Student: How does a binder grip a surface where flexible, positively charged lysines and arginines lie among aromatic rings and small helical residues? That is the problem at this site on a DUF3489 domain-containing protein from Alphaproteobacteria.

The target sequence is: MAKAANTTNPQTPEDQDASAPKPQRVTKQQIMIDMLSRPEGASIEELIEATGWLSHTCRGAMSGVLKKKLGLTITSEKEGQRGRVYRLT

The starting minibinder, 91 residues long, is: SPFEPWELEELFRFADRLIEEYSRDLPERLRRELRRMFREFKRYHRGEVRKGNMSPFEAVLAIVAYFAVEGPEEFREVFRRIERALLYGEQ

Predicted starting complex, target first:
């Protein structure tokens, strides 16, 4: 089996009546991108709180999806009590 | 969910197959631990895909990328190889 590409075939927003995401909902990936784009960046703890994902999912999404699949550049440095803070550049 | 359930399971079967192939040189106790951990990660990410929070490919890639960088040292090279297969289509 070759690797499969991501599916980009969304349901029509106004016809969703199951447990699918509600229309106009900001995706968790977009939440992560938005937080990392701000001058203050985000720590893992802040990303967990904002997305509701476990730590390993946030870390894997940054390193695999954002960095490698989407080609985004993420830097990090330690910032006192916040710990390690990540930013898109 | 905007994603078909079979898409995720096909990708998980692909990853499971590569795990077996690329972990062949590991002691059996480590291979059992690897399978156990991967199974737990699959369970969590099935939920996120079902809720529409991740595509099937993104879910598999997030698991594999985490193990490749942050996972137990003994498993990192196995998952680096799987990550390359997912991203670059090596056969």
């Amino acid at each position: 089996m070759a690797k499969a590409a991501n599916t980009t075939n969304p349901q029509t927003p106004e016809d969703q009546d199951a447990s699918a995401p509600k229309p106009q909902r900001v995706t968790k990936q977009q939440i992560m991108i938005d937080m990392l784009s701000r001058p203050e960046g985000a720590s893992i703890e802040e990303l967990i709180e904002a997305t509701g994902w476990l730590s390993h999912t946030c870390r894997g999404a940054m390193s695999g999806v954002l960095k490698k699949k989407l080609g985004l550049t993420i830097t990090s440095e330690k910032e006192g009590q916040r710990g390690r803070v990540y930013r898109l550049t | 969910s905007p994603f078909e359930p079979w898409e995720l399971e096909e990708l998980f079967r692909f990853a499971d197959r590569l795990i077996e192939e690329y972990s062949r040189d590991l002691p059996e106790r480590l291979r059992r631990e690897l399978r156990r951990m991967f199974r737990e990660f699959k369970r969590y990410h099935r939920g996120e895909v079902r809720k529409g929070n991740m595509s099937p490919f993104e879910a598999v890639l997030a698991i594999v990328a985490y193990f490749a960088v942050e996972g137990p040292e003994e498993f990192r090279e196995v998952f680096r190889r799987i990550e390359r297969a997912l991203l670059y289509g090596e056969q």

Tutor: It has to reconcile charge, hydrogen bonding and shape. Every structure and binding verdict here comes from computation, not experiment. Each variant is built on the best design so far, the incumbent, and compared with it.

Student: What does G89T do?

Tutor: It is computed to be favorable and is carried forward. Neither glycine nor threonine at this loop position near the binder's C-terminus keeps hold of the target. The pose shifts, but direct contacts do not explain the gain.

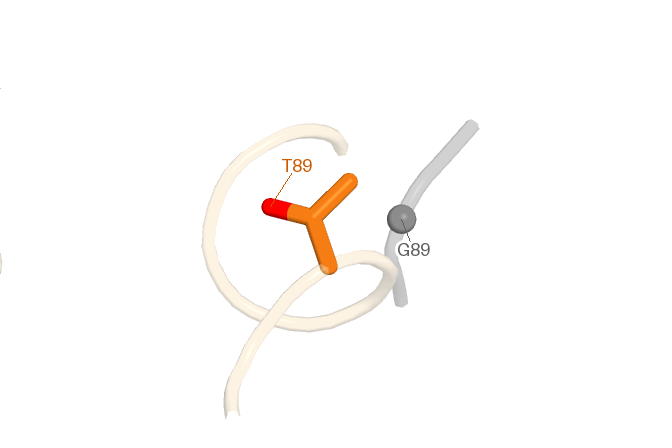
G89T, with the old binder laid onto the new pose and no target residue near enough to draw; close-ups show old side chains gray, new ones orange and target residues blue. The close-ups each come from a single predicted structure, whose polar contacts are dashed; the discussion ignores those that don't recur across predictions.

Student: And F41Y, in the binder's second helix?

Tutor: That is expected to hurt badly. Both rings rest against target H56, so the contacts leave the loss unexplained. Perhaps the added hydroxyl is hard to accommodate.

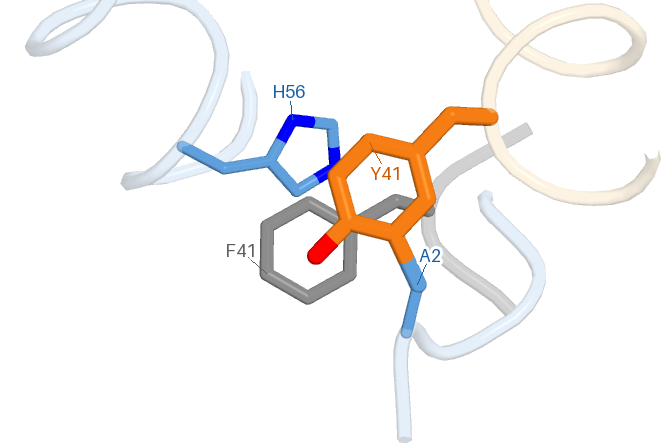
F41Y with target A2 and H56.

Student: What about Y44R, on the same helix?

Tutor: It is computed to be strongly unfavorable. The tyrosine hydrogen-bonds to the backbone of target L54 and lies against L54, H56 and T57. With arginine, no reliable binding arrangement emerges. A flexible cation probably replaces that ring poorly on an already positive site.

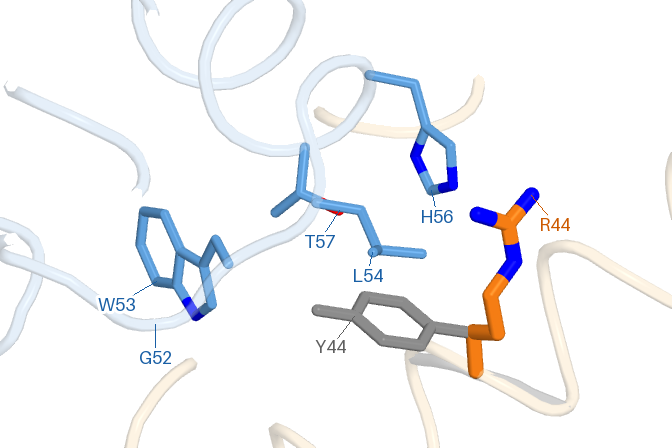
Y44R laid onto the earlier pose, with target L54, H56 and T57.

Student: How does E58D fare, in the third helix?

Tutor: This substitution is expected to help greatly, and it joins the incumbent. Aspartate keeps glutamate's contact with target V65 and adds a salt bridge to target K69. The charge is unchanged, so the shorter side chain probably places it better.

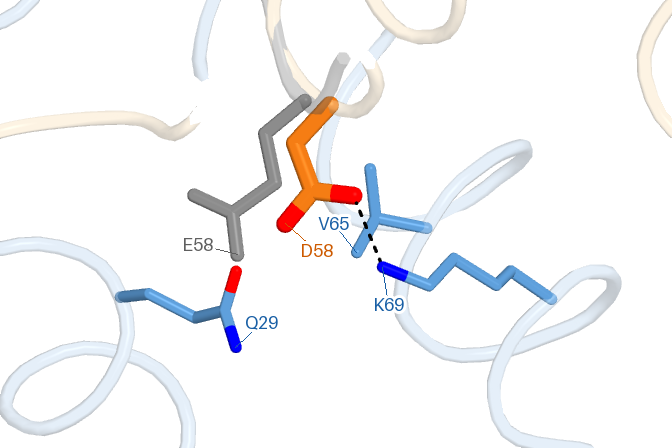
E58D with target Q29, V65 and K69.

Student: Suppose F41D and E48L come together in the second helix?

Tutor: The pair is computed to be very unfavorable. Aspartate trades packing against target H56 for a hydrogen bond, while leucine still touches target W53 but loses glutamate's hydrogen bond to it. Binder Y44, M54 and E70 also lose packing against target H56, T57 and R59, respectively. The blame cannot be divided between the substitutions.

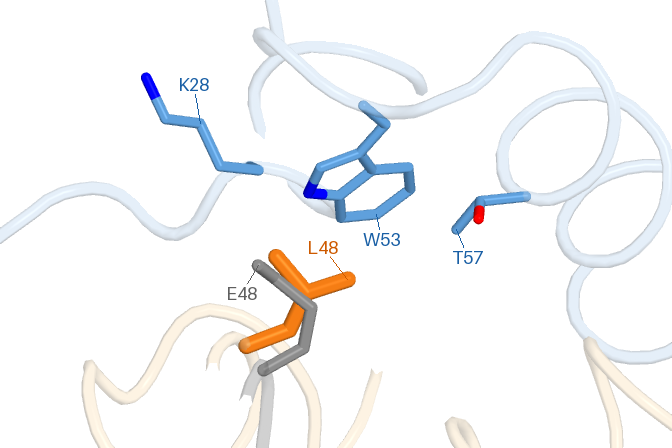
E48L with target K28, W53 and T57.

Student: What happens with E70L, in the third helix?

Tutor: It is expected to hurt severely. Glutamate lies along target R59 and forms a salt bridge with it, whereas the leucine variant cannot be placed with confidence. Leucine has no charge to offer arginine, which may explain the loss.

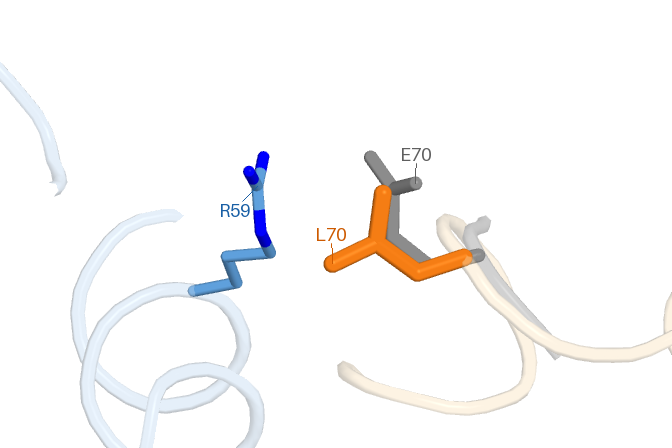
E70L laid onto the earlier pose, with target R59.

Student: And K51D with E83D?

Tutor: Together they are computed to be highly unfavorable. Binder position 51, in the second helix, has no lasting target contact either way. Position 83, in the fourth, keeps its packing and salt bridge with target K68. Elsewhere, binder Y44 and A65 gain contacts with target T57 and S63, but binder F57 and L87 lose target K69, and binder L61 loses target V65. That lost nonpolar packing may be the cost, though neither substitution is isolated.

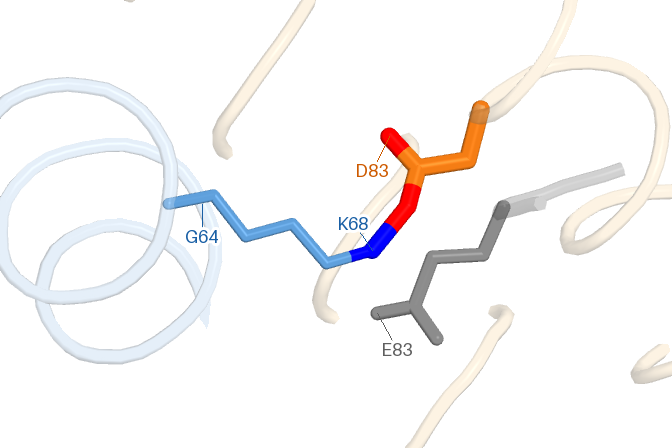
E83D with target G64 and K68.

Student: What does Y44L do?

Tutor: Leucine there is expected to hurt a great deal. It only grazes target L54 and H56 and cannot make tyrosine's hydrogen bond to the L54 backbone. A new hydrogen bond from the binder's G52 backbone to target R25 apparently does not compensate.

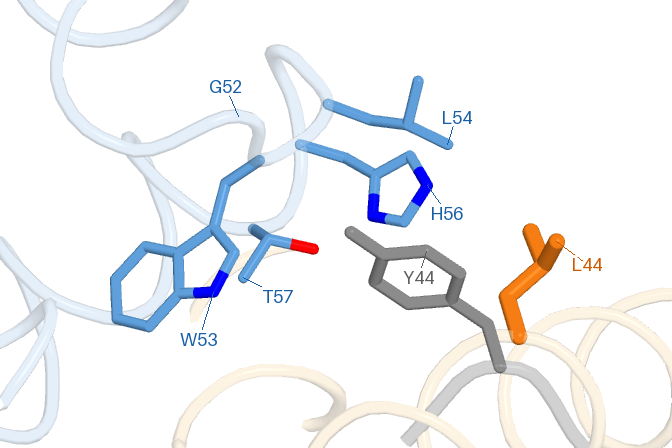
Y44L with target L54, H56 and T57.

Student: How about F41E?

Tutor: The variant is computed to be strongly unfavorable. Glutamate still touches target H56 and adds a hydrogen bond to it, yet binder Y44, H45 and E70 lose packing against target H56, T57 and R59, respectively. Phenylalanine may therefore support the fit beyond its own contact.

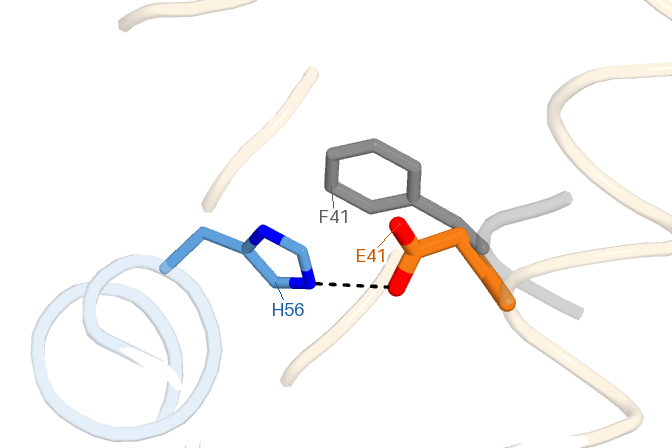
F41E with target H56.

Student: And F41A combined with N53D?

Tutor: That combination is expected to hurt badly. Alanine gives up the contact with target H56, and the same three packing contacts disappear as with F41E. In the binder's loop, D53 stays against target K28 and gains salt bridges to R25 and K28, but binder K51 now sits near the like charge of K28. Either substitution could contribute.

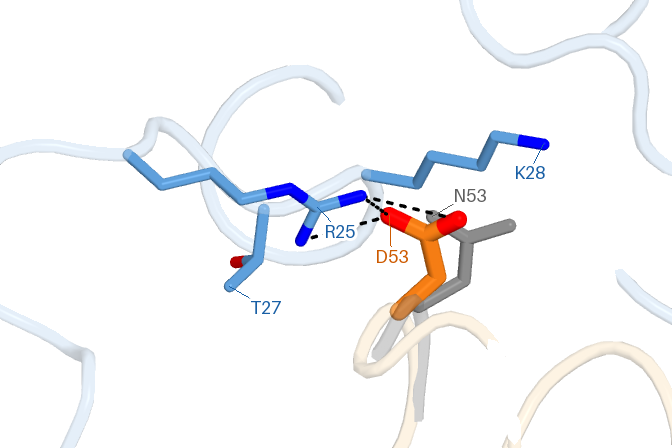
N53D, with the old binder laid onto the new pose, beside target R25, T27 and K28.

Student: What comes of Y44Q?

Tutor: It is computed to be very unfavorable. Glutamine touches target L54 and hydrogen-bonds to H56, but the bond to the L54 backbone and the packing against H56 are gone. One hydrogen bond seemingly cannot stand in for another here.

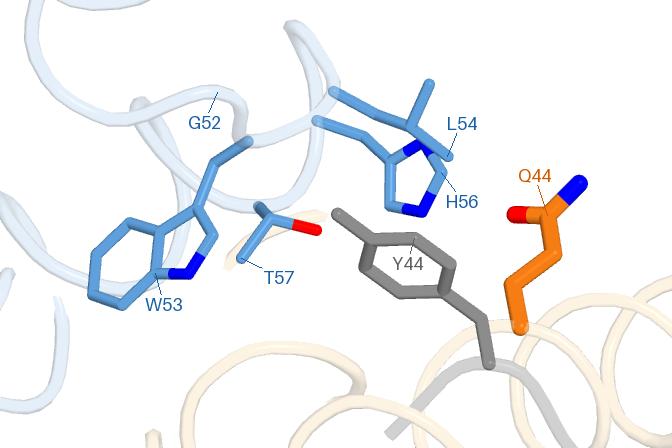
Y44Q with target L54, H56 and T57.

Student: What about P5G with R76H?

Tutor: The pair is expected to help, and both enter the incumbent. Binder position 5 is in a loop near the N-terminus and 76 is in the fourth helix. Neither engages the target steadily before or after, so the contacts offer no explanation and no way to assign credit.

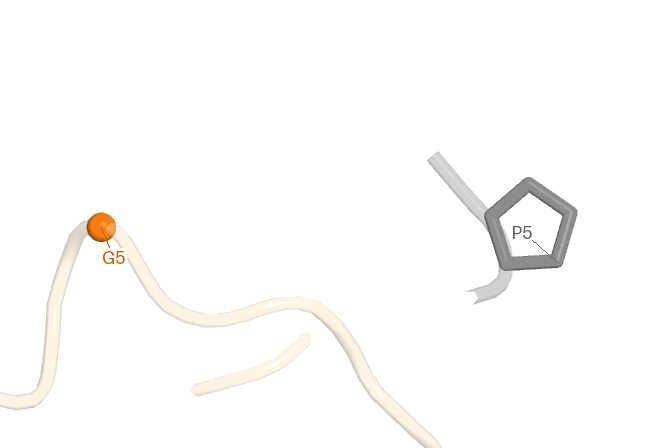
P5G, with the old binder laid onto the new pose and no target residue near enough to draw.

Student: And Y44F?

Tutor: Removing that hydroxyl is computed to be highly unfavorable. Phenylalanine rests against target W53, L54 and T57, without tyrosine's H56 contact or its bond to the L54 backbone. Taken with arginine, leucine and glutamine, this suggests that the position needs both ring and hydroxyl.

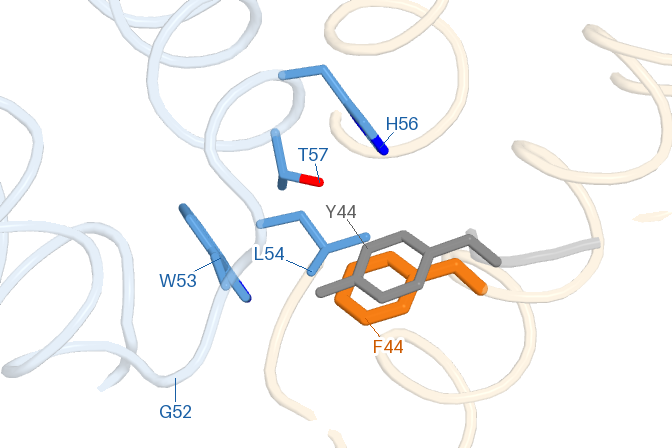
Y44F with target W53, L54, H56 and T57.

Student: How does Y44L fare alongside G52W?

Tutor: This variant is expected to hurt severely. It has no dependable pose, so its contacts are uncertain. It removes the tyrosine that holds target L54 and H56, and adds bulk at a binder loop glycine that only brushes target R25. Y44L is already damaging alone, so tryptophan's share is unknown.

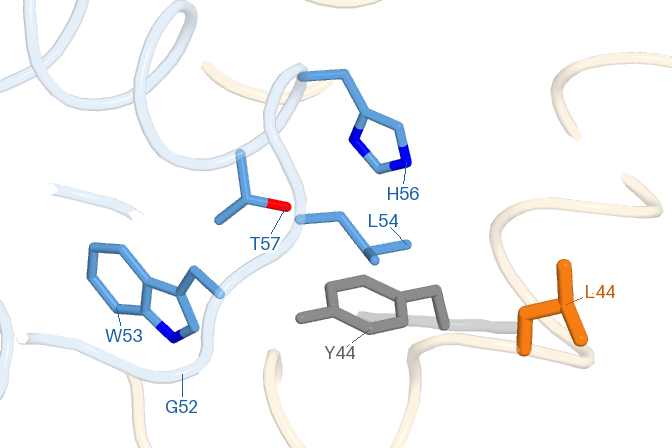
Y44L laid onto the earlier pose, with target W53, L54 and H56.

Student: What does N53D do by itself?

Tutor: It is computed to be unfavorable. Aspartate keeps asparagine's packing against target K28 and forms salt bridges with R25 and K28, and binder E48 also pairs with K28. However, binder K51 comes close to that same lysine, and binder E70 loses its salt bridge to target R59. Those costs may outweigh the new pairs. The loss is milder than when F41A accompanies it, hinting that the alanine adds harm, although the incumbents differ.

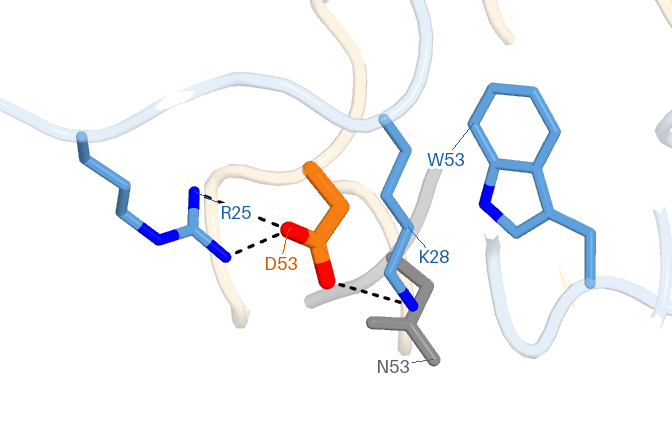
N53D with target R25, K28 and W53.

Student: And E48Q?

Tutor: That is computed to be about neutral, and the incumbent keeps glutamate. Glutamine preserves both the packing and the hydrogen bond with target W53, suggesting that the negative charge is dispensable here.

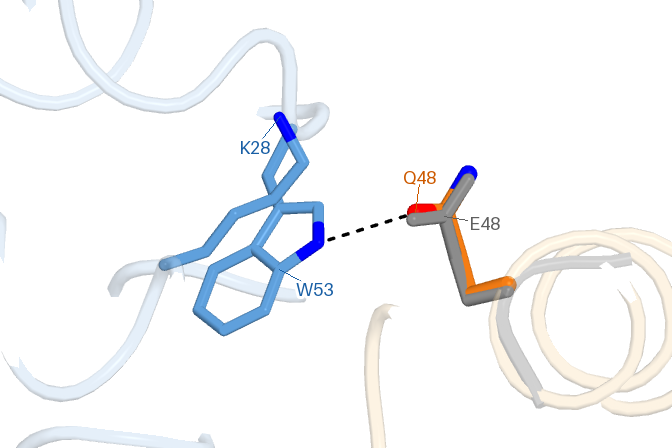
E48Q with target K28 and W53.

Student: What about G52Y in the binder's loop?

Tutor: It is expected to hurt greatly. Glycine makes only glancing contact with target R25, and with tyrosine the binder has no trustworthy placement. The loop may lack room for a ring, or need a backbone shape that glycine adopts easily. Either would fit the variant containing G52W too.

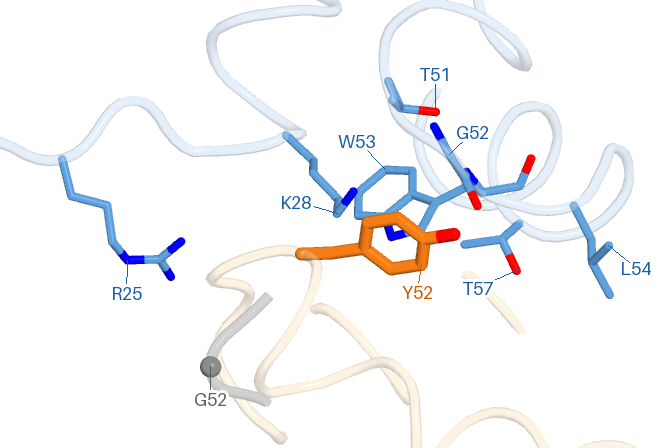
G52Y laid onto the earlier pose, with target R25, K28 and W53.

Student: Which design is best overall?

Tutor: The one carrying P5G, E58D, R76H and G89T. It is computed to be far more favorable than the start, and its interface is predicted with confidence.

Its sequence is: SPFEGWELEELFRFADRLIEEYSRDLPERLRRELRRMFREFKRYHRGEVRKGNMSPFDAVLAIVAYFAVEGPEEFHEVFRRIERALLYTEQ

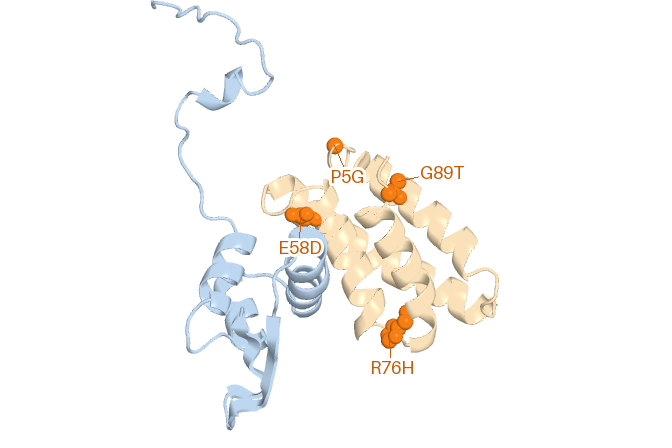
The whole final complex, with the target pale blue, the binder pale orange and side chains that differ from the start as orange spheres.

Student: So what does this target want from a binder?

Tutor: The predictions favor an aromatic patch around target L54 and H56: phenylalanine at binder position 41, and tyrosine at 44 to bond with the target's backbone. Nearby, glutamate or glutamine at binder position 48 hydrogen-bonds to target W53. They also favor well-placed acids, with binder D58 meeting target K69, E70 meeting R59 and, on less direct evidence, E83 meeting K68.

In the modelled complex, binder H45, M54, F57, L61, A62, Y66 and L87 supply further packing, and binder E4 pairs with target K69, though no variant tests these positions.

The predictions argue against replacing F41 or Y44, making position 70 nonpolar, putting a large ring at binder G52, or turning N53 into aspartate. They favor a new salt bridge or hydrogen bond only when the surrounding packing and charge pairs survive.